Engineer: How can a small binder cover exposed hydrophobic side chains on helices while also suiting the charged residues among them? That is the problem posed by MobC, a plasmid mobilization relaxosome protein from Chamaesiphon.

The target sequence: MSINISRNDAKPSQKTNHISLRVSNEQLEIIEAECRAVNMNRSEYLLFRGTINDRTLRRLKQERLSQDEYAELTLIRREYIAQGNNLNQIARGVNLANQEGRAIEIDSKALQEIAAANQLIAKRIQKLGAKS

The starting 74-residue minibinder: SDLLLGQAQAIRGLPSPDLRAAAVKVFVDVYVERNGMDSEEDLQILREFFEDAGYDVSDMTNNELRALIREVRQ

Computed backbone of the complex, before any changes:
Amino acid sequence: MSINISRNDAKPSQKTNHISLRVSNEQLEIIEAECRAVNMNRSEYLLFRGTINDRTLRRLKQERLSQDEYAELTLIRREYIAQGNNLNQIARGVNLANQEGRAIEIDSKALQEIAAANQLIAKRIQKLGAKS
Amino acid sequence: SDLLLGQAQAIRGLPSPDLRAAAVKVFVDVYVERNGMDSEEDLQILREFFEDAGYDVSDMTNNELRALIREVRQ
Repeated sequence: MSINISRNDAKPSQKTNHISLRVSNEQLEIIEAECRAVNMNRSEYLLFRGTINDRTLRRLKQERLSQDEYAELTLIRREYIAQGNNLNQIARGVNLANQEGRAIEIDSKALQEIAAANQLIAKRIQKLGAKS
Repeated sequence: SDLLLGQAQAIRGLPSPDLRAAAVKVFVDVYVERNGMDSEEDLQILREFFEDAGYDVSDMTNNELRALIREVRQ
């Protein structure tokens, strides 16, 4: 099966070249699954994968951590998991207030718990930096 | 969100690139596990966290950011 990447976009850069390739059924299944997962068509996905500036990706892939560093990150992960409802409240509470043009009344105890959770996690991260 | 800014800034201050990356990935992994990354709101929160922690994703479309996050979580 051939996958065509051919489009002529004038700006910001012109796409004046055409690439065609053949893939096995197994390769196609893998590509299509990835395309669905990120909501891209085949051309968009292959072009992204082939041209991504992987500096950000390489910086985000961890390479070497000590056993102590992994242990501390596990504690941080557990704290994030324990604060699961608070993460939703943090992520969504402000947006709901703006959407309706009204202040959403947030319980002061809930705010205190969210602030305490944020401070605990920030402290664990800071301790990680001090040990290194 | 301002509530997550303190955590992102703590990560940005870590001395090791490997530690910074690992700490960001812990947040991103837990967030996506609970909330997904399909909605514009969730993806914007993830985008802001990356930026505040020192990882430039400003030039990525939403679909490109989703692809990056899938790679990072593997």

Analyst: Every structure and binding outcome here is computed, not measured. Each candidate mutates the parent sequence, meaning the best design so far.

Engineer: Estimate whether arginine in place of Ala23, with glutamate in place of Arg34, improves, impairs, or maintains binding.

Analyst: Likely impairs it severely. In the parent's second helix, Ala23 grazes target Leu73 and Arg34 rests against target Gly84. The candidate has no reliable placement, so neither mutation can be singled out.

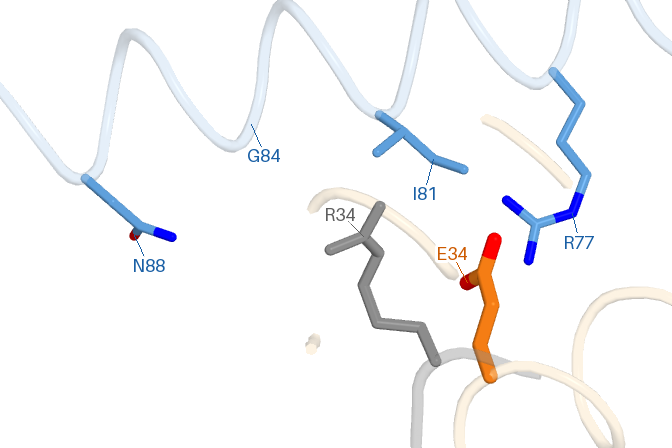
Glutamate in place of Arg34 near target Ile81 and Gly84, with the old side chain gray, the new orange and target residues blue. The close-ups each come from a single predicted structure, whose polar contacts are dashed; only those that persist from model to model count as bonds in the text.

Engineer: How's binding affected by serine in place of Asp18 and tyrosine in place of Glu71?

Analyst: Positively, in the prediction, and both carry forward. Ser18 gives up a hydrogen bond to target Arg64's backbone. In the fourth helix, Tyr71 trades salt bridges with target Arg49 and Lys61 for packing against them. Either mutation could be responsible.

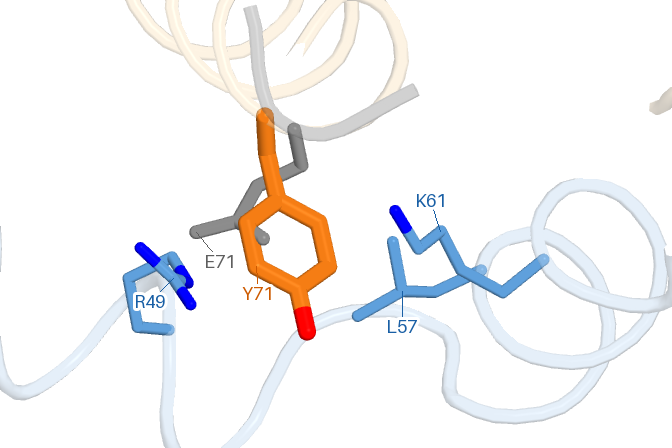
Tyrosine in place of Glu71, beside target Arg49, Leu57 and Lys61.

Engineer: Indicate whether leucine in place of Ala21, with tryptophan in place of Val72, raises, lowers, or preserves binding.

Analyst: Lowers it, as modelled. Both original residues nestle against target Leu60. Trp72 keeps that contact and adds a backbone hydrogen bond, but Leu21 only skims the patch, which may have little room for bulk.

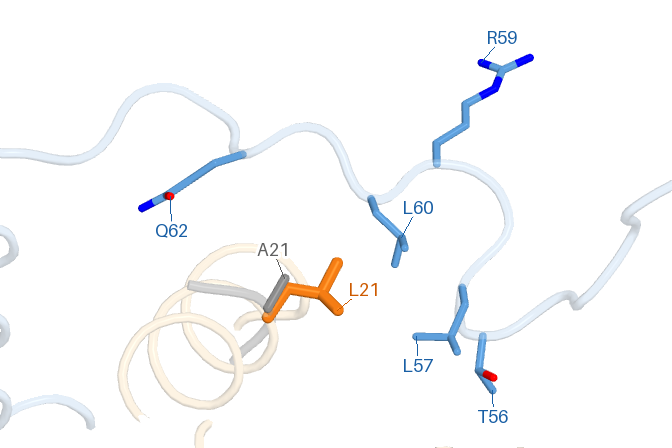
Leucine in place of Ala21, near target Thr56, Leu57, Arg59 and Leu60.

Engineer: Would asparagine in place of Ser18, tryptophan in place of Val26 and histidine in place of Val57 make it bind any differently?

Analyst: Yes, far more weakly, by prediction. Val26's packing against target Arg77 disappears with tryptophan, the other two positions remain marginal, and the binder shifts. Possibly the large ring fits poorly.

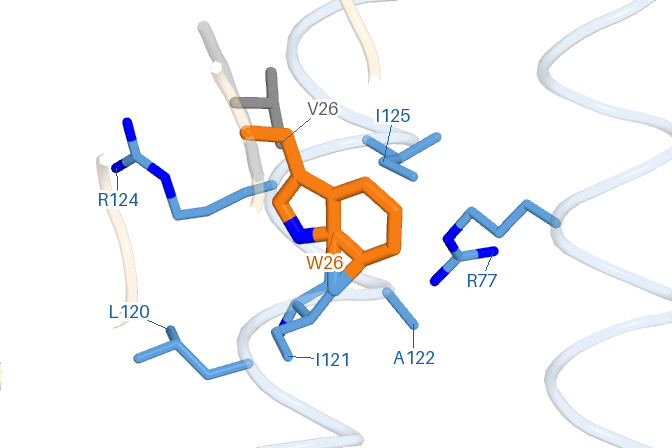
Tryptophan in place of Val26, with target Arg77, Ile121 and Ile125.

Engineer: Does serine in place of Ile11, with asparagine in place of Val30, reduce binding?

Analyst: Yes, predicted binding falls sharply. Ile11 covers target Ile125, and Val30 meets target Arg77, Tyr80 and Ile81. With polar replacements, no dependable complex emerges, suggesting that this hydrophobic coverage matters.

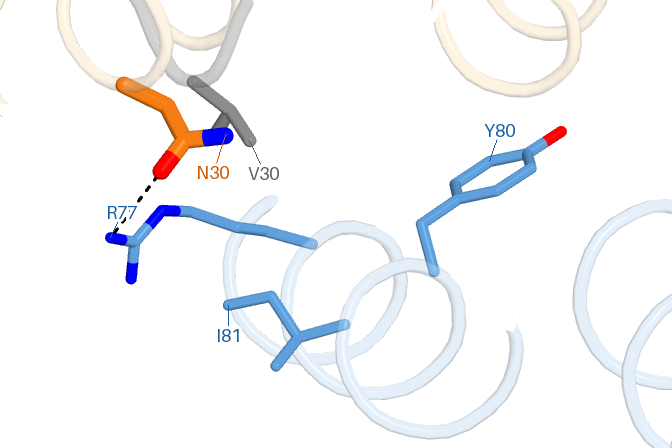
Asparagine in place of Val30, with target Arg77, Tyr80 and Ile81.

Engineer: Estimate the effect of asparagine in place of Arg34, leucine in place of Tyr55 and isoleucine in place of Arg66.

Analyst: They likely impair binding. The shorter Asn34 loses hydrogen bonds to target Asn85 and the backbone of target Ile81. Loop position 55 switches from target Arg59 and Leu60 to Thr56 and Leu57, while position 66 still touches target Val38.

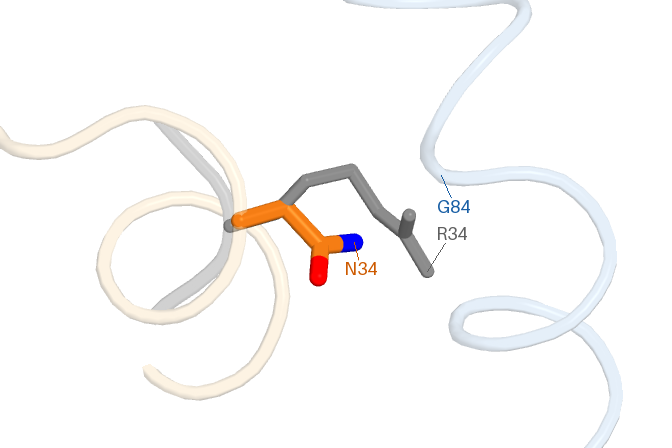
Asparagine in place of Arg34 near target Gly84, with the old binder overlaid on the new pose.

Engineer: How's binding affected by asparagine in place of Gly6, leucine in place of Ala67 and glutamate in place of Tyr71?

Analyst: Positively, as computed, making this the parent sequence. Leu67 extends alanine's contacts with target Val38 and Phe48 to Tyr45 and Arg49, plausibly filling spare space. Glu71 regains its salt bridge to target Arg49, while Asn6 makes only glancing contact. Their contributions can't be separated.

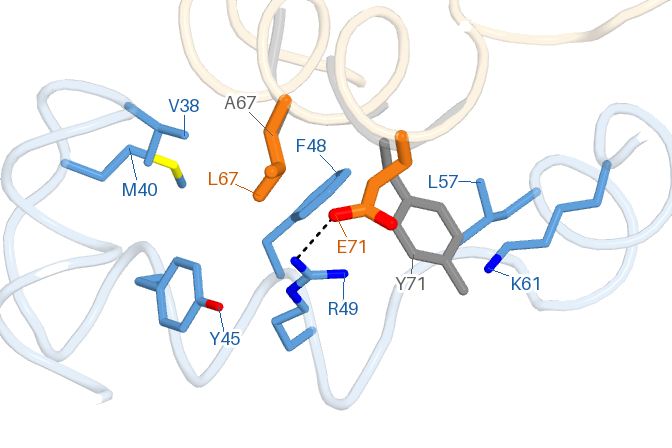
Leucine in place of Ala67 and glutamate in place of Tyr71, with target Val38, Tyr45, Phe48 and Arg49.

Engineer: Indicate what glycine in place of Ala10, with tryptophan in place of Phe50, does to binding.

Analyst: Roughly preserves it, by prediction, so the parent stays. Gly10 sheds packing against target Ala122 and Ile125, and Trp50 loses target Leu60. The contacts don't explain why binding is expected to hold.

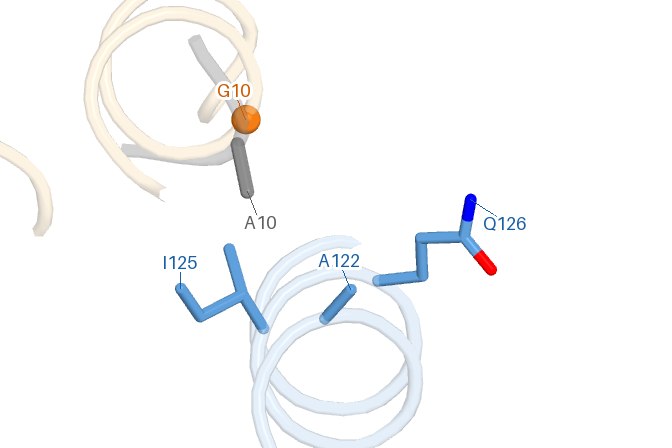
Glycine in place of Ala10, near target Ala122 and Ile125.

Engineer: Would alanine in place of Leu14 and valine in place of Arg34 change binding?

Analyst: Yes, it is predicted to be much weaker. Ala14 scarcely reaches target Ile125, which leucine covers, and Val34 cannot make arginine's hydrogen bonds to target Ile81 and Asn85. Both positions may need length.

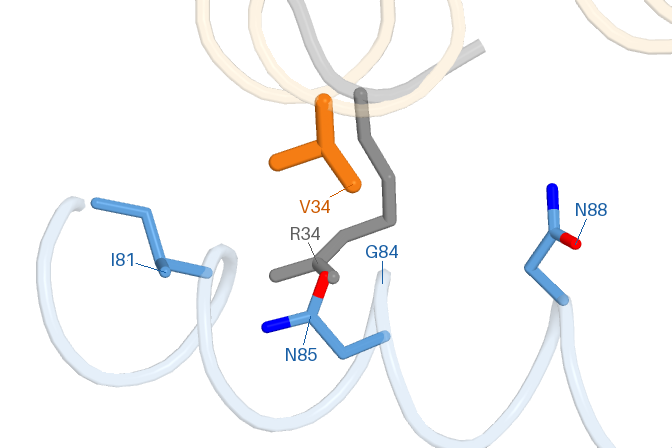
Valine in place of Arg34, near target Ile81, Gly84 and Asn85.

Engineer: Do aspartate in place of Ser18, leucine in place of Val26 and glutamate in place of Arg70 reduce binding?

Analyst: Yes, in the model. Asp18 recovers its bond to target Arg64's backbone and Leu26 adds target Leu73, but Glu70 forfeits the salt bridge with target Glu34. That charge reversal may outweigh the gains.

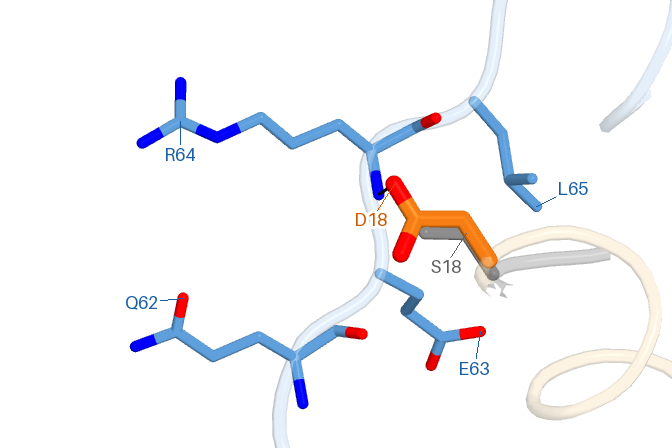
Aspartate in place of Ser18, beside target Glu63 and Arg64.

Engineer: Estimate the effect of glycine in place of Ala10 with serine in place of Thr61.

Analyst: Likely improves binding, and both are kept. Gly10 again loosens contact with target Ala122 and Ile125, while neither residue at loop position 61 steadily touches the target. Binder Asn6 gains a hydrogen bond to target Asn118, and binder Leu14 reaches target Leu128. Both also appear in the earlier Gly10 candidate, so the explanation is incomplete.

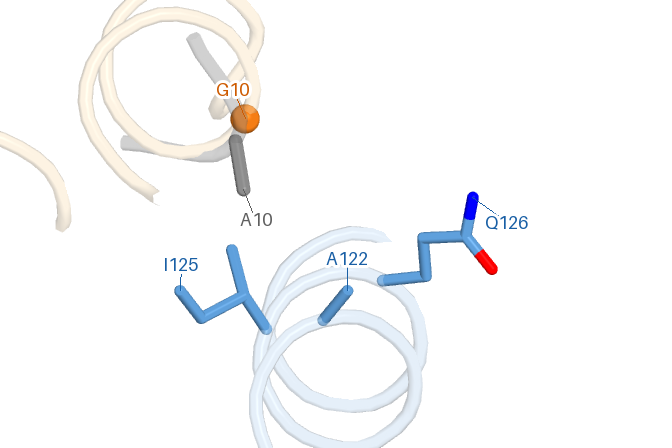
Glycine in place of Ala10, with target Ala122, Ile125 and Gln126.

Engineer: How's binding affected by proline in place of Asp2 and glutamine in place of Glu64?

Analyst: It isn't, really, in the prediction, and neither is kept. Position 2 stays off the interface. Gln64 adds target Met40 and Glu44 to its contact with Phe48, but binder Arg70 loses its salt bridge, perhaps cancelling the benefit.

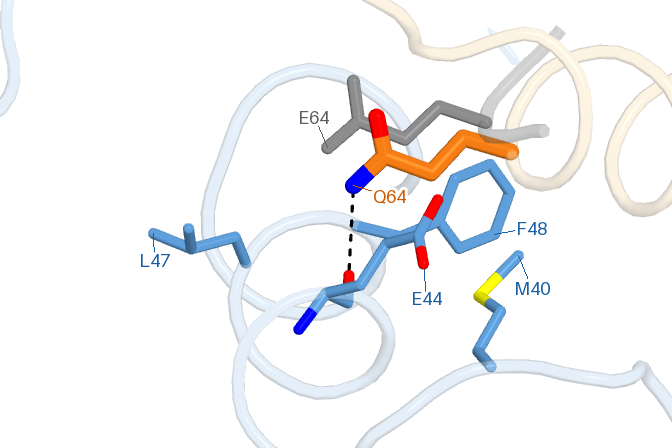
Glutamine in place of Glu64, beside target Met40, Glu44 and Phe48.

Engineer: Indicate what leucine in place of Gln7, with phenylalanine in place of Leu68, does to binding.

Analyst: Lowers it greatly, as computed. Leu7 gains target Tyr80 but loses target Ile125 and a hydrogen bond to target Asn118's backbone. Phe68 keeps leucine's partners and adds target Phe48. The lost bond or crowding by the ring could be responsible.

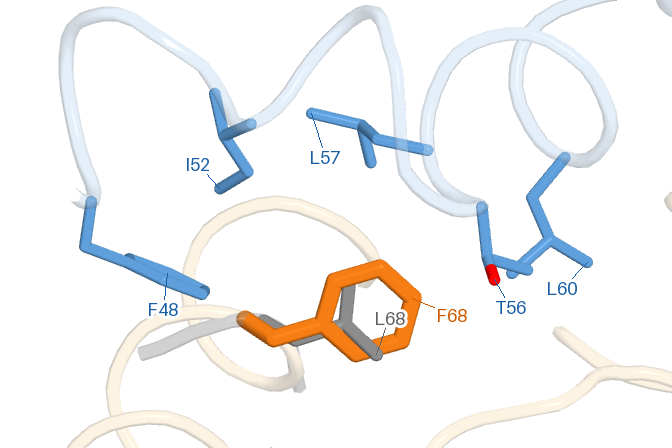
Phenylalanine in place of Leu68, among target Phe48, Ile52, Leu57 and Leu60.

Engineer: Would glutamine in place of Asn6, histidine in place of Ser18 and isoleucine in place of Glu64 make it bind differently?

Analyst: Yes, more weakly, by prediction. Yet Gln6 still bonds to target Asn118, His18 gains hydrogen bonds to target Arg64 and Glu69, and Ile64 adds target Met40. These contacts leave the decline unexplained.

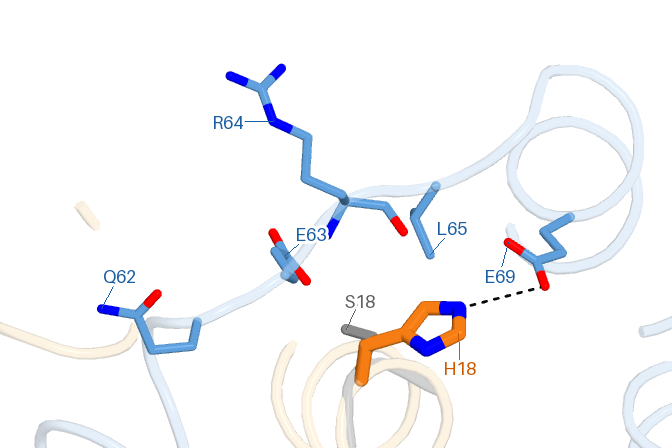
Histidine in place of Ser18, beside target Arg64 and Glu69.

Engineer: Does isoleucine in place of Ala23, with methionine in place of Gln74, reduce binding?

Analyst: Yes, modelled binding drops. Terminal Met74 loses a faint contact with target Lys61. Ile23 presses against target Leu73 and Ile125, while binder Val26 loses target Leu73 and binder Leu14 loses target Leu128. The added bulk may displace its neighbours.

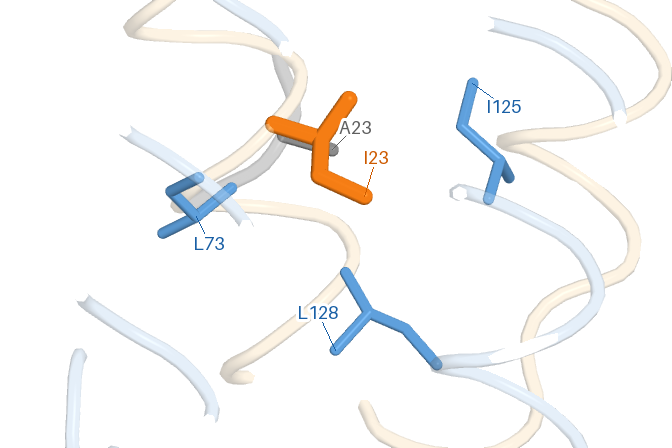
Isoleucine in place of Ala23, near target Leu73, Ile125 and Leu128.

Engineer: Estimate the effect of alanine in place of Gly10 with phenylalanine in place of Glu71.

Analyst: Likely impairs binding. Ala10 recovers target Ala122 and Ile125, while Phe71 still touches target Arg49 and Leu57 but loses the salt bridge. Tyrosine also lacks that bridge in an improved candidate, so charge alone is a doubtful explanation.

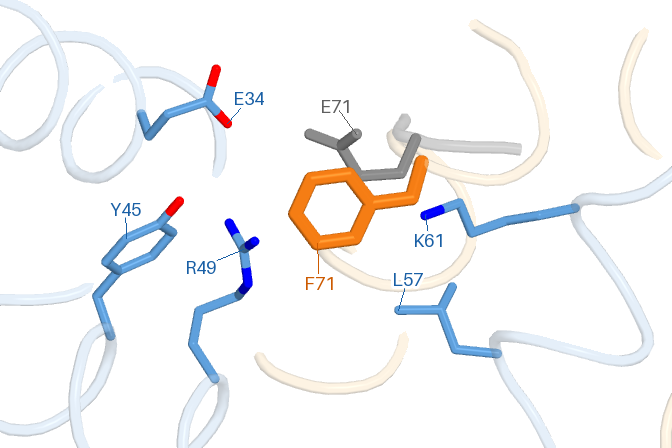
Phenylalanine in place of Glu71, beside target Arg49 and Leu57.

Engineer: How's binding affected by serine in place of Lys25 and isoleucine in place of Val72?

Analyst: Hardly at all, as predicted, so the parent stands. Position 25 remains peripheral, just brushing target Gln62, and Ile72 covers target Leu60 much as valine does.

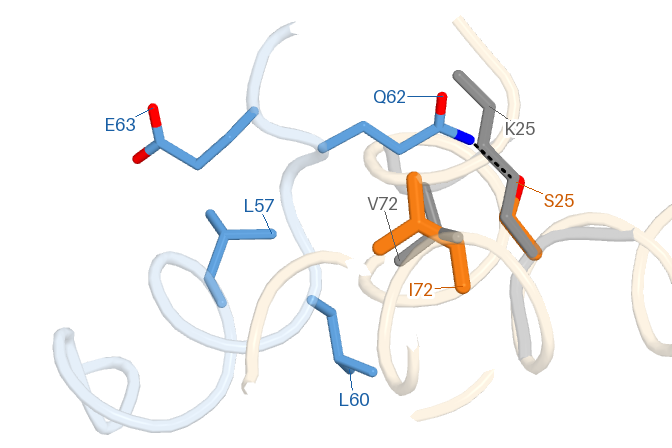
Isoleucine in place of Val72 and serine in place of Lys25, with target Leu60 and Gln62.

Engineer: Which design comes out best overall?

Analyst: The one carrying Asn6, Gly10, Ser18, Ser61 and Leu67, with Glu71 restored. It is predicted to bind far better than the start, with a confidently modelled interface.

Its sequence: SDLLLNQAQGIRGLPSPSLRAAAVKVFVDVYVERNGMDSEEDLQILREFFEDAGYDVSDMSNNELRLLIREVRQ

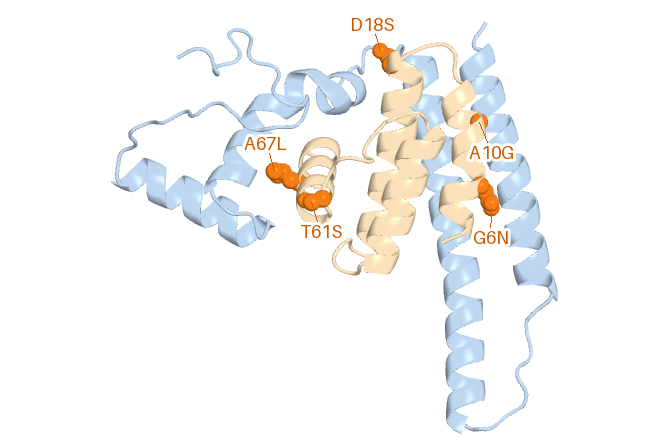
The final complex, with the target pale blue, the binder pale orange and side chains that differ from the start as orange spheres.

Engineer: What does this target want from a binder?

Analyst: The predictions favor fitted hydrophobic side chains on two surfaces. Binder Leu14, Val26, Phe27 and Val30 cover the region around target Leu73, Tyr80 and Ile125. Binder Tyr55, Leu67, Leu68 and Val72 cover the region around target Phe48 and Leu60.

They also favor polar partners with enough reach: binder Asn6 and Gln7 for target Asn118, binder Arg34 for target Asn85, binder Arg70 for target Glu34, and binder Glu71 for target Arg49.

Because the mutations come in groups, the cautions are inferences. The predictions argue against polar residues at binder positions 11 and 30, shortening 14 or 34, reversing the charge at 70, and added bulk at 21, 23 or 26. At 18, they favor candidates with a small serine, even though other residues make more hydrogen bonds.